What a phage tail protein asks of a two-helix binder

The target is a phage tail protein, or possibly one domain of it, and the binder is an 80-residue minibinder. Both chains are given here so that the residue numbers can be followed.

Target sequence: MAVTFTNNWKNILDKLESVLEGEFKGALPVYKGSEIPKGVSQAIRLFPLGSIIKEHQDILSETREYSIGVEFVFKEINLTETALDHILRYVSRIQLLIRKNSTMTLADSTNAWNGRIETEEFSTDEESGANTTSWEFKCSHAYIVT
Starting binder: HSEREEMREILEELLDELTDIQNALEKAENKFFKLKSRYQKEGSPNAEKVDRILKVLLRASDAVQEIVDAVEEALRIVEQ

Folding the sequences together gives this model.
Amino acid sequence: MAVTFTNNWKNILDKLESVLEGEFKGALPVYKGSEIPKGVSQAIRLFPLGSIIKEHQDILSETREYSIGVEFVFKEINLTETALDHILRYVSRIQLLIRKNSTMTLADSTNAWNGRIETEEFSTDEESGANTTSWEFKCSHAYIVT
Amino acid sequence: HSEREEMREILEELLDELTDIQNALEKAENKFFKLKSRYQKEGSPNAEKVDRILKVLLRASDAVQEIVDAVEEALRIVEQ
Repeated sequence: MAVTFTNNWKNILDKLESVLEGEFKGALPVYKGSEIPKGVSQAIRLFPLGSIIKEHQDILSETREYSIGVEFVFKEINLTETALDHILRYVSRIQLLIRKNSTMTLADSTNAWNGRIETEEFSTDEESGANTTSWEFKCSHAYIVT
Repeated sequence: HSEREEMREILEELLDELTDIQNALEKAENKFFKLKSRYQKEGSPNAEKVDRILKVLLRASDAVQEIVDAVEEALRIVEQ
């Protein structure tokens, strides 16, 4: 009897990517990884931060809390009032979209639940002109070996 | 419940269409930000005209957001 492997990190990241792409489509490309391609002036970046085990039922089942970094990047060297308005509208839209999708049905038909933003931070890299809003997104998922 | 589903479907379809408009406006804003940067580097007087266009587009984006918010409120009423 073979044990079926389920890549929960991939399923959760793919679903969060799908939620963001469904809302923003071509306006904000979504990248899973460490860097946004050169020449892309605004985008969302997703990356894993870690997970913790919240509950064991037995050796075949557990609930994990996953933490995912979500970054909105807008490249503009002069952070004018118009640039700030542009950034903050995307920030508000991302916050609300995540709140509306606190339960995510994954590709394997299981759910990640209690999806939420835990932290929000703004930063500017004056050399590159990258203005970044960073969130820590958390959700829960139950893993059962079948 | 079919009545609630009918109302939700109408409003969600409208919201999708408004979201497409919102995305189109914000993509145009980004393109004009890129033009502004290029025109400033080149010393073009049209950099100032781009700033004026950006202010107009941002007002348009604010107006669309207000419409989106109204449709979201209608969706909350459906779910009551």

The binder met the target through two helices. Helix 1 did most of the work. Near its beginning, binder Thr19 rested on target Glu23, Asp20 formed a salt bridge with Lys25, and Asn23 hydrogen-bonded to the backbone of Glu23 and Phe24 as well as to Arg93. Further along, Glu26 and Glu29 faced the target helix carrying His86, Arg89, Tyr90 and Arg93, and Phe33 sat among Phe74, Thr82, Ala83 and His86. Helix 2 added Leu58 near Thr82, Asp85 and His86, Asp62 paired with Arg89, and Glu72 paired with Lys100. So the target offered a mixed surface: several positive charges, some aromatic rings and a small nonpolar pocket.

Every structure here is a model, and every verdict on binding is a computed score of the interface, not a measurement. Each mutant was built on the current lead, which at first was the starting design.

The first mutant was E17S/N30F/F33L/S61W. In the starting design, Glu17 had no lasting contact with the target, Asn30 hydrogen-bonded to Ser41 and lay against Gln42, Phe33 filled the pocket just described, and Ser61 leaned on Arg89. The combination was predicted to destabilize the complex, so the starting design stayed the current lead. Phe30 now touched Gln42, Phe72, Ile77 and Tyr90, Leu33 kept Ala83 and His86 but not Phe74 or Thr82, and Trp61 reached Arg89 and Arg93. Gln22 lost its contacts with Arg93. The bulky additions may have disturbed their neighbors, but with four substitutions together none can be singled out.

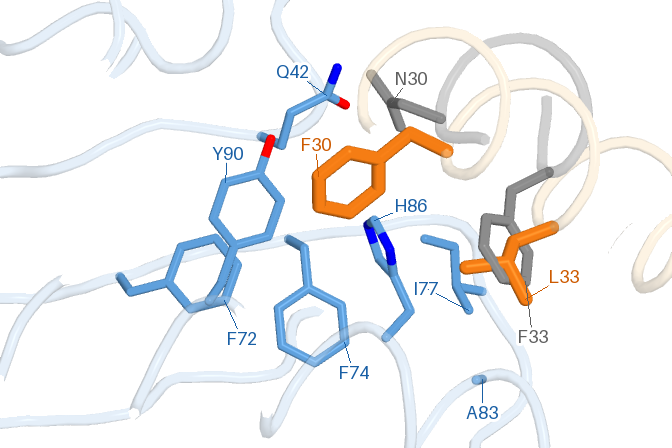
The N30F and F33L substitutions, with the old side chains in gray, the new ones in orange and target residues Gln42, Phe72, Phe74, Ile77, Ala83, His86 and Tyr90 in blue. Dashes in these pictures mark polar contacts in a single prediction; a bond that most other predictions lack is treated as absent in the text.

The next mutant, N30G, changed only position 30 on helix 1, where Asn30 hydrogen-bonded to target Ser41 and lay against Gln42. The modelled interaction got weaker, and the current lead was unchanged. Gly30 made only slight contact with Gln42 and His86. Glu26 gained contact with Arg93 and Lys34 a hydrogen bond to the backbone of Gly39, while Lys34 let go of Ser41. The likely reason is simple: glycine has no side chain to replace the lost polar contact.

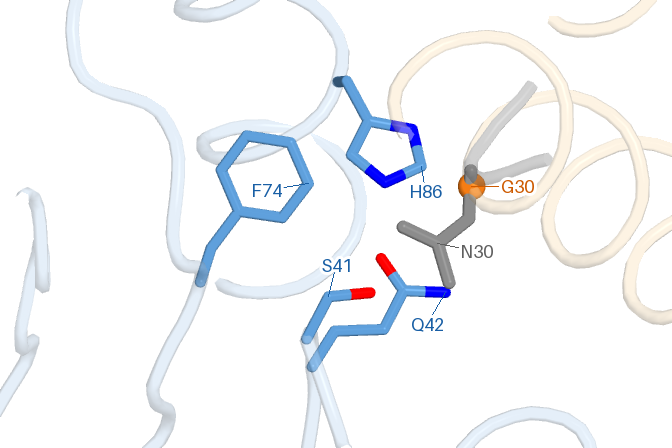
The N30G substitution beside target residues Ser41, Gln42, Phe74 and His86.

Then came E26M/F33L/L54I/D62Y. On helix 1, Glu26 hydrogen-bonded to target Tyr90 and formed a salt bridge with Arg93, and Phe33 occupied its pocket. On helix 2, Leu54 had no lasting contact, and Asp62 paired with Arg89. This combination was favored by the calculation and became the current lead. Met26 settled against Phe24, Ala27, Leu28 and Tyr90, Leu33 kept all four of the old phenylalanine's contacts, Ile54 reached Thr82, and Tyr62 lay on Arg89. Asp16 also gained a salt bridge with Lys25, although Glu29 lost its salt bridge with Arg89. Nonpolar methionine probably suits the greasy part of this surface, but the gain belongs to the set of four.

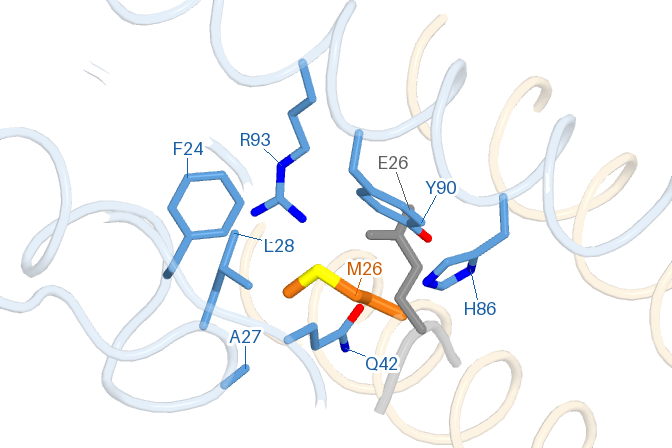
The E26M substitution beside target residues Phe24, Ala27, Leu28, Gln42, His86, Tyr90 and Arg93.

On that background, the mutant N23E/M26D/L33A/E72M was tried. Asn23 held the backbone of target Glu23 and Phe24 and also touched Ala27 and Arg93; Met26 and Leu33 made the nonpolar contacts just described; Glu72 formed a salt bridge with Lys100. The calculation strongly disfavored the combination, and the current lead stood. The model could not place this mutant reliably, so there are no new contacts to interpret. One plausible factor is charge, since the new Glu23 of the binder would sit near the target's own Glu23, but the four effects cannot be separated.

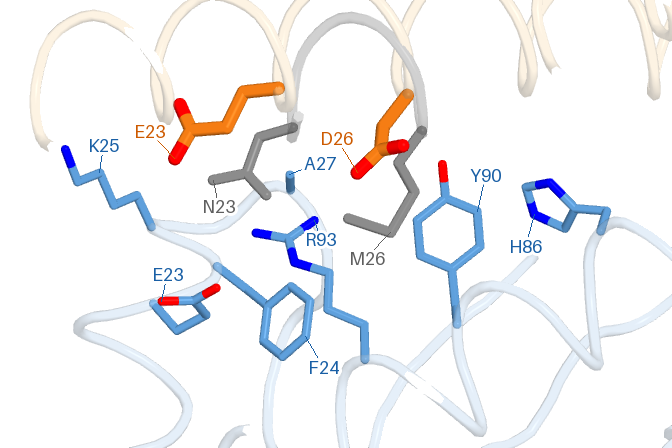
The M26D and N23E substitutions, laid onto the earlier design's pose, beside target residues Glu23, Phe24, Lys25, Ala27, His86, Tyr90 and Arg93.

The following mutant was M26E/N30F/D51E/Y62D. Besides Met26 and its nonpolar neighbors, it altered Asn30, which touched Ser41 and Gln42, Asp51, which hydrogen-bonded to Thr82, and Tyr62, which lay on Arg89. It was predicted to destabilize the complex by a large margin, leaving the current lead in place. Glu26 formed a salt bridge with Arg93 and also touched Arg89 and Tyr90, Phe30 lay against Ser41, Gln42 and Phe74, Glu51 kept its hydrogen bond, and Asp62 paired with Arg89. The new salt bridges evidently did not make up for what was lost, perhaps including the nonpolar contacts of Met26, though the set hides which change mattered most.

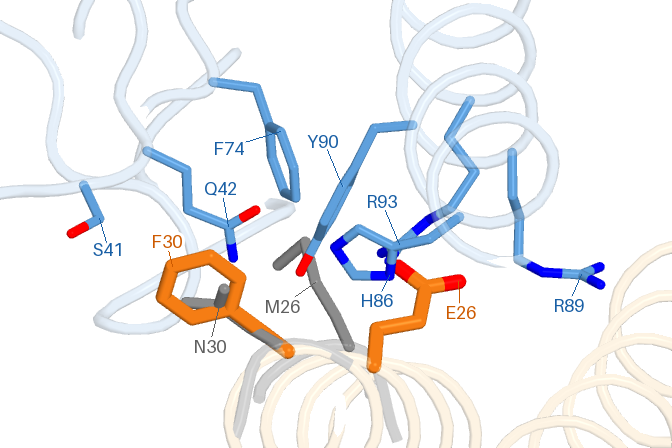
The M26E and N30F substitutions beside target residues Ser41, Gln42, Phe74, His86, Arg89, Tyr90 and Arg93.

M26D was then made alone, replacing the methionine that touched target Phe24, Ala27, Leu28 and Tyr90. The modelled interaction got much weaker, and the current lead did not change. Asp26 formed salt bridges with both Arg89 and Arg93 and still touched Tyr90, but the contacts with Phe24, Ala27 and Leu28 were gone, and Glu29 lost its contacts with Tyr90 and its packing against His86. Here the effect belongs to one substitution. A short, charged side chain probably cannot replace methionine's nonpolar contacts, even when it finds two positive partners.

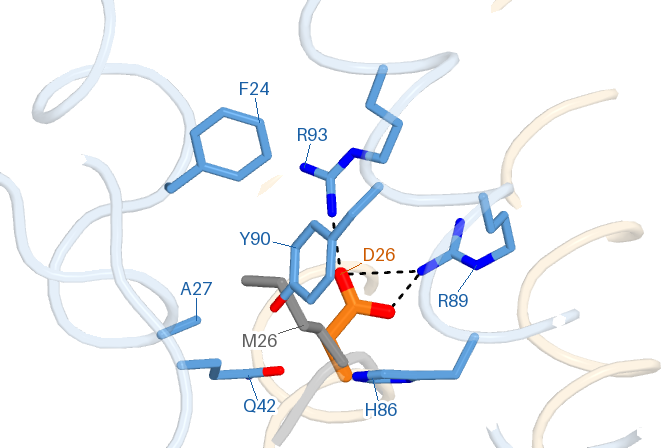
The M26D substitution beside target residues Phe24, Ala27, Gln42, His86, Arg89, Tyr90 and Arg93.

L33Y tested the pocket on its own. Leu33 sat among target Phe74, Thr82, Ala83 and His86. Tyrosine there was disfavored by the calculation, and the current lead was kept. Tyr33 still touched Phe74, Ala83 and His86, added Glu76, and hydrogen-bonded to the backbone of Thr82. Meanwhile Glu29 lost its contacts with His86, and Lys36 lost a hydrogen bond to Thr80. The larger ring was probably accommodated at its neighbors' expense.

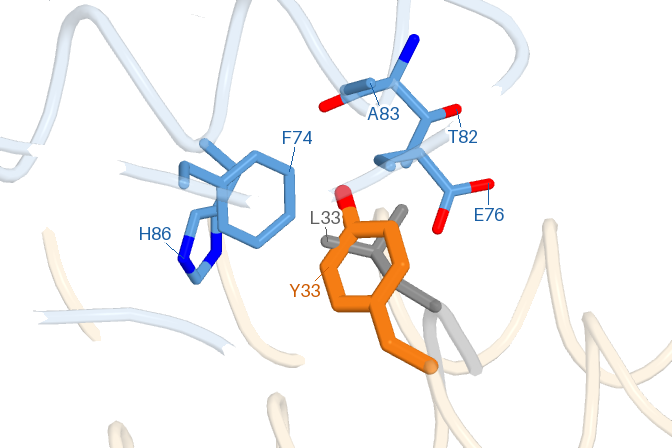
The L33Y substitution beside target residues Phe74, Glu76, Thr82, Ala83 and His86.

N30G now returned on the new background, where Asn30 again hydrogen-bonded to target Ser41 and touched Gln42. This time the substitution was predicted to stabilize the complex, and it became part of the current lead. Gly30 itself touched Gln42, Phe74 and His86 only lightly. The larger changes were nearby: Met26 moved off Phe24 and Ala27 and onto His86 and Arg89, and Glu29 formed a salt bridge with Arg89. A small residue at 30 may leave room for that rearrangement. The earlier N30G mutant had glutamate at 26, but other positions differed too, so the cause of the reversal is not settled.

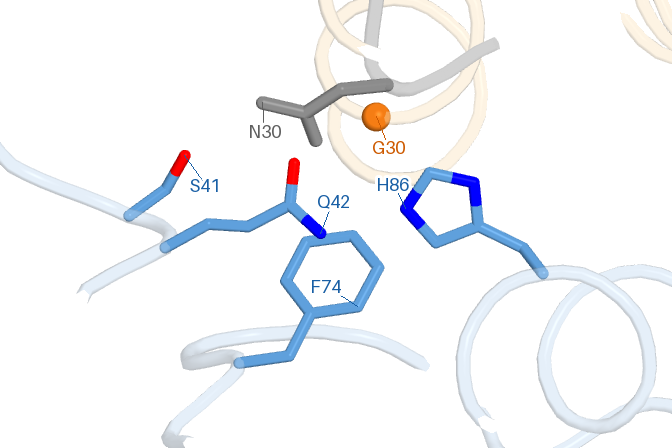
The N30G substitution on the later background, beside target residues Ser41, Gln42, Phe74 and His86.

S37Q came next, near the far end of helix 1. Ser37 touched target Ile77 and hydrogen-bonded to the backbone of Asn78. The modelled interaction got stronger with glutamine, and this mutant became the current lead. Gln37 hydrogen-bonded to the backbone of both Glu76 and Asn78 while touching Ile77 and Asn78. Lys34 also shifted onto Phe74 and hydrogen-bonded to the backbone of Lys75 and Glu76, while Gln40 lost a hydrogen bond to Asn78. Glutamine's longer polar side chain probably reaches more of this loop than serine can.

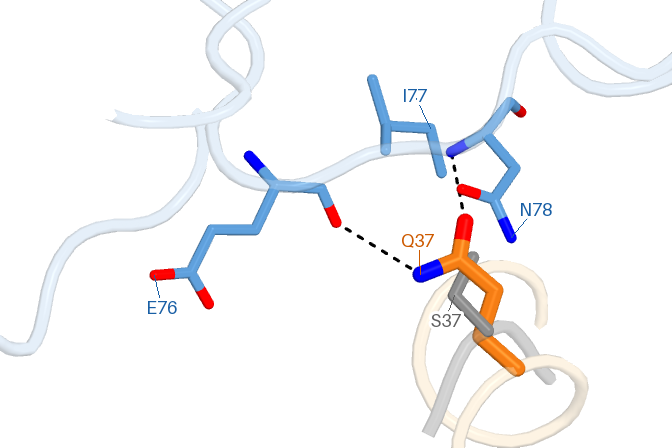
The S37Q substitution beside target residues Glu76, Ile77 and Asn78.

The mutant D16G/Q22N/Q37A/E72Y removed several polar contacts together: the Asp16 salt bridge with target Lys25, the Gln22 hydrogen bond to Arg93, the Gln37 hydrogen bonds to the loop, and the Glu72 salt bridge with Lys100. It was predicted to destabilize the complex, so the current lead remained. Gly16 made no lasting contact, Asn22 only grazed Arg93, Ala37 touched Ile77 alone, and Tyr72 lay against Leu96 and Lys100. Losing charge pairs and hydrogen bonds is a reasonable explanation, shared among four substitutions.

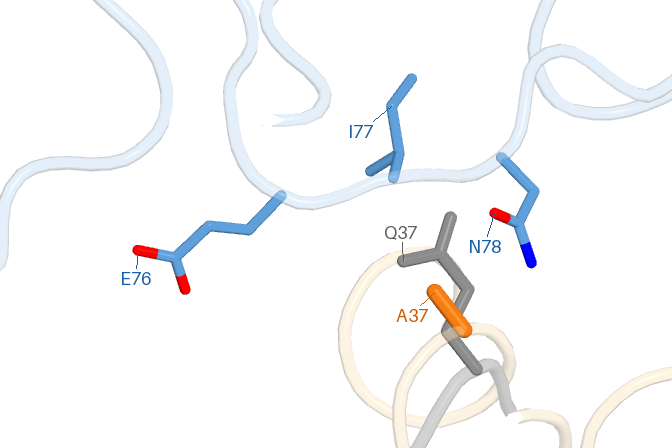
The Q37A substitution beside target residues Glu76, Ile77 and Asn78.

K36I changed a helix 1 residue at the edge of the interface, where Lys36 made only slight contact with target Thr82. The calculation saw essentially no difference, and the current lead was retained. Ile36 made no lasting contact either. With so little touching the target before or after, a neutral result is unsurprising.

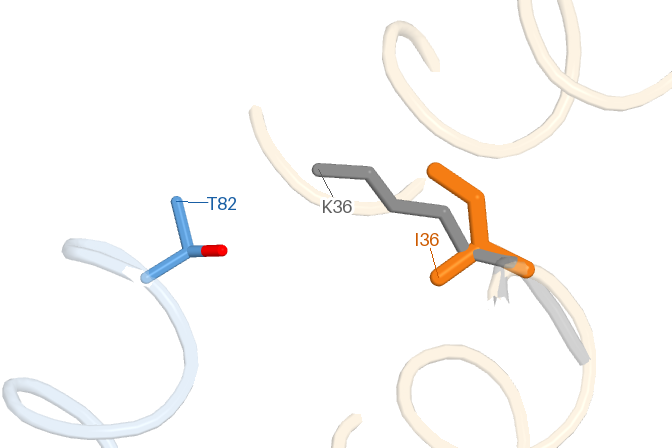
The K36I substitution beside target residue Thr82.

D20Y replaced the aspartate that formed a salt bridge with target Lys25. The complex was predicted to be destabilized, and the current lead held its place. Tyr20 found no lasting contact, and Met26 lost its contact with His86. Tyrosine carries no negative charge to pair with the lysine, which probably explains at least part of the loss.

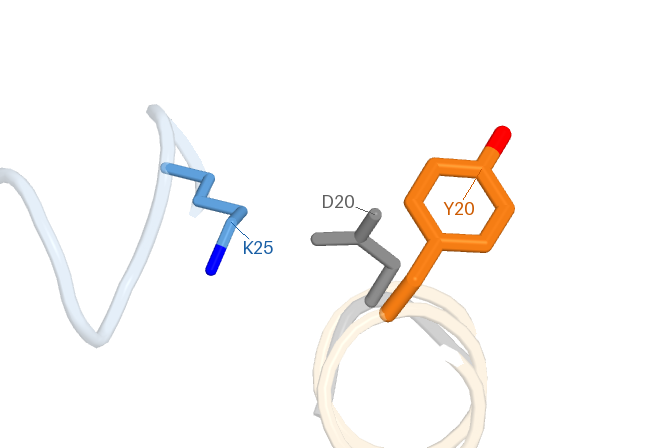
The D20Y substitution beside target residue Lys25.

D51E made a small change on helix 2. In this lead, Asp51 no longer had a lasting contact with the target. The prediction was about the same as before, and the current lead was not replaced. Glu51 brushed Thr82 and did little more. The two side chains share the same charge and differ only slightly in length, which fits the flat result.

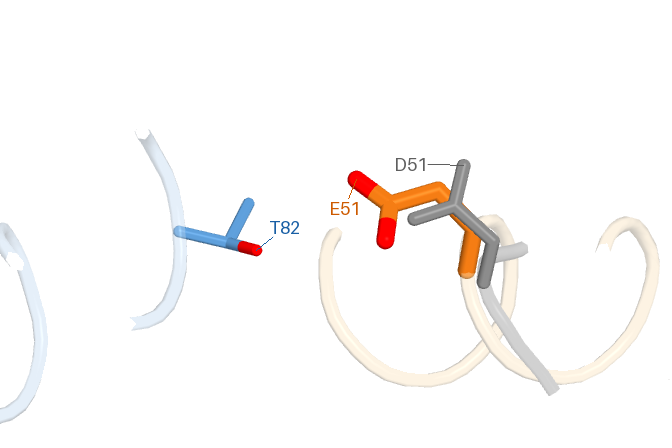
The D51E substitution beside target residue Thr82.

E29V/L33I/Q37M/L58N then altered four contact positions. Glu29 hydrogen-bonded to target His86 and formed a salt bridge with Arg89, Leu33 filled its pocket, Gln37 held the loop backbone, and Leu58 touched Thr82. The calculation disfavored this mutant heavily, and the current lead survived. Val29 made only faint contact with His86, Ile33 lost Thr82, Met37 touched Glu76, Asn78 and Thr80 without hydrogen bonds, and Asn58 scarcely met Asp85. Polar contacts were lost at 29 and 37 and a nonpolar one at 58, but their shares are unknown.

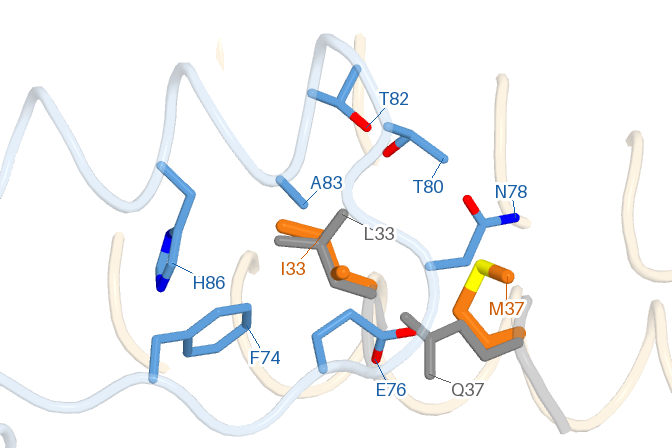
The L33I and Q37M substitutions beside target residues Phe74, Glu76, Asn78, Thr80, Thr82, Ala83 and His86.

T19E was a single substitution near the start of helix 1, where Thr19 rested against target Glu23. The modelled interaction got much weaker, and the current lead was unaffected. The new Glu19 of the binder lay close to the target's Glu23, and Met26 lost its contact with His86. Repulsion between two negative charges is the likely reason.

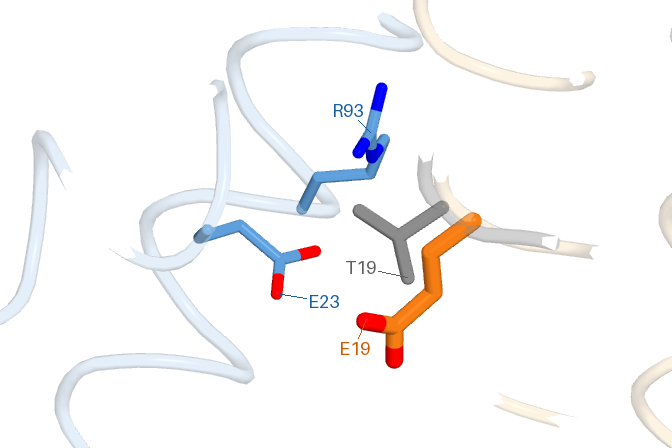
The T19E substitution beside target residues Glu23 and Arg93.

D20E/N23Q/K34Y/Q37W lengthened or enlarged several helix 1 side chains. Asp20 paired with target Lys25, Asn23 held the backbone of Glu23 and Phe24, Lys34 hydrogen-bonded to the backbone of Lys75 and Glu76, and Gln37 bound the same loop. The combination was predicted to destabilize the complex severely, and the current lead carried on. Its pose was too uncertain to read contacts from. The larger side chains may fit poorly where the old ones were well placed, but the model does not show which one matters.

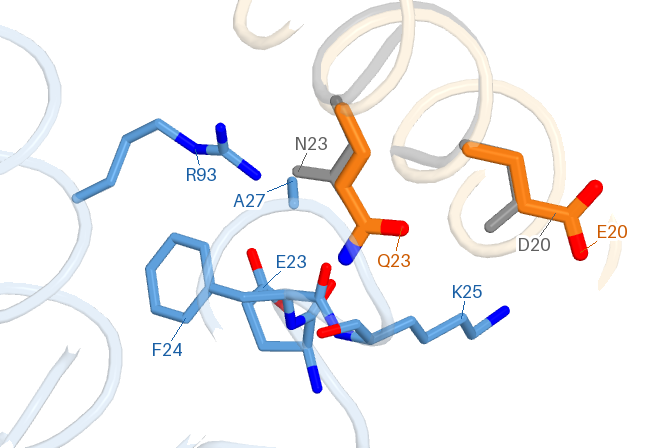
The N23Q and D20E substitutions, laid onto the earlier design's pose, beside target residues Glu23, Phe24, Lys25, Ala27 and Arg93.

The last mutant was D20L/Q22L/L33I/Y62I. Asp20 paired with target Lys25, Gln22 hydrogen-bonded to Arg93, Leu33 sat in its pocket, and Tyr62 hydrogen-bonded to Asp85 while touching Arg89. The set was strongly disfavored by the calculation, so the current lead stayed. Leu20 and Leu22 still touched Lys25 and Arg93, but without a salt bridge or hydrogen bond; Ile33 lost Thr82; Ile62 kept only Arg89. Trading polar partners for nonpolar side chains probably hurt, though the four changes cannot be untangled.

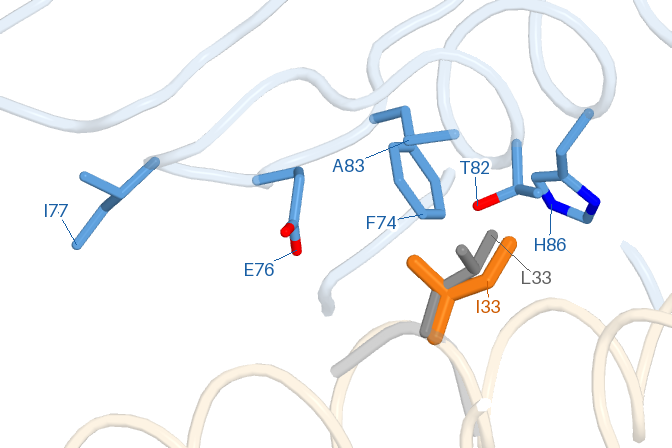
The L33I substitution beside target residues Phe74, Glu76, Ile77, Thr82, Ala83 and His86.

The best design was therefore the lead that emerged with S37Q. It carried E26M/F33L/L54I/D62Y/N30G/S37Q relative to the start, and its predicted interaction was far stronger than the starting design's, with a confidently modelled interface.

Final binder: HSEREEMREILEELLDELTDIQNALMKAEGKFLKLKQRYQKEGSPNAEKVDRIIKVLLRASYAVQEIVDAVEEALRIVEQ

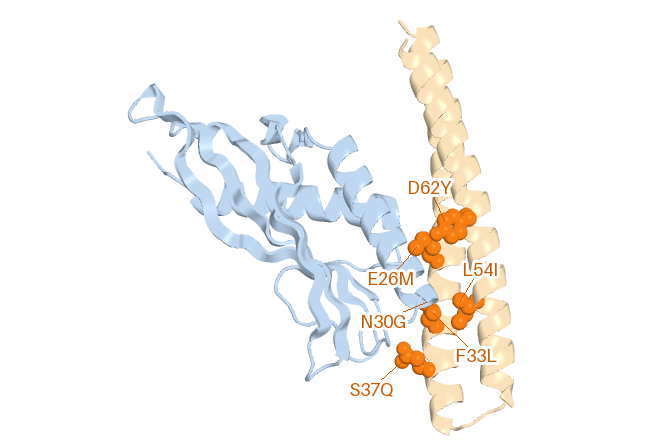
The whole final complex, with the target in pale blue, the binder in pale orange and the side chains that differ from the start shown as orange spheres.

What, then, does this target want from a binder? The predictions favor a first helix that changes character along its length. Near its beginning, position 20 should keep an aspartate for target Lys25; tyrosine alone weakened the prediction, and leucine and glutamate appeared only in losing sets. Position 19 should avoid a negative charge, because target Glu23 is close. Asparagine at 23 made a rich set of contacts, but its replacements were never tested alone.

In the middle, position 26 favors methionine over aspartate, even though arginines are near; glutamate there was tested only alongside other changes. Glycine at 30 helped on the later background but not on the first, so it is advice for this context, not a rule. Phenylalanine at 30 appeared only in losing combinations. Position 33 favors leucine over tyrosine in the pocket formed by Phe74, Thr82, Ala83 and His86, while the cases against isoleucine and alanine remain tangled with other edits. Farther along, position 37 favors a long polar side chain such as glutamine, which can hydrogen-bond to the backbone of the loop around Glu76 and Asn78.

The second helix offers supporting contacts: Ile54 and Leu58 near Thr82, Tyr62 near Asp85 and Arg89, and Glu72 paired with Lys100. These are sensible to keep, but none was tested alone. Positions 36 and 51 tolerated the single changes tried and look like the freer places to vary. Above all, a new salt bridge is not automatically a gain here: the predictions favor charge where it has a clear partner, and nonpolar side chains where the surface is greasy.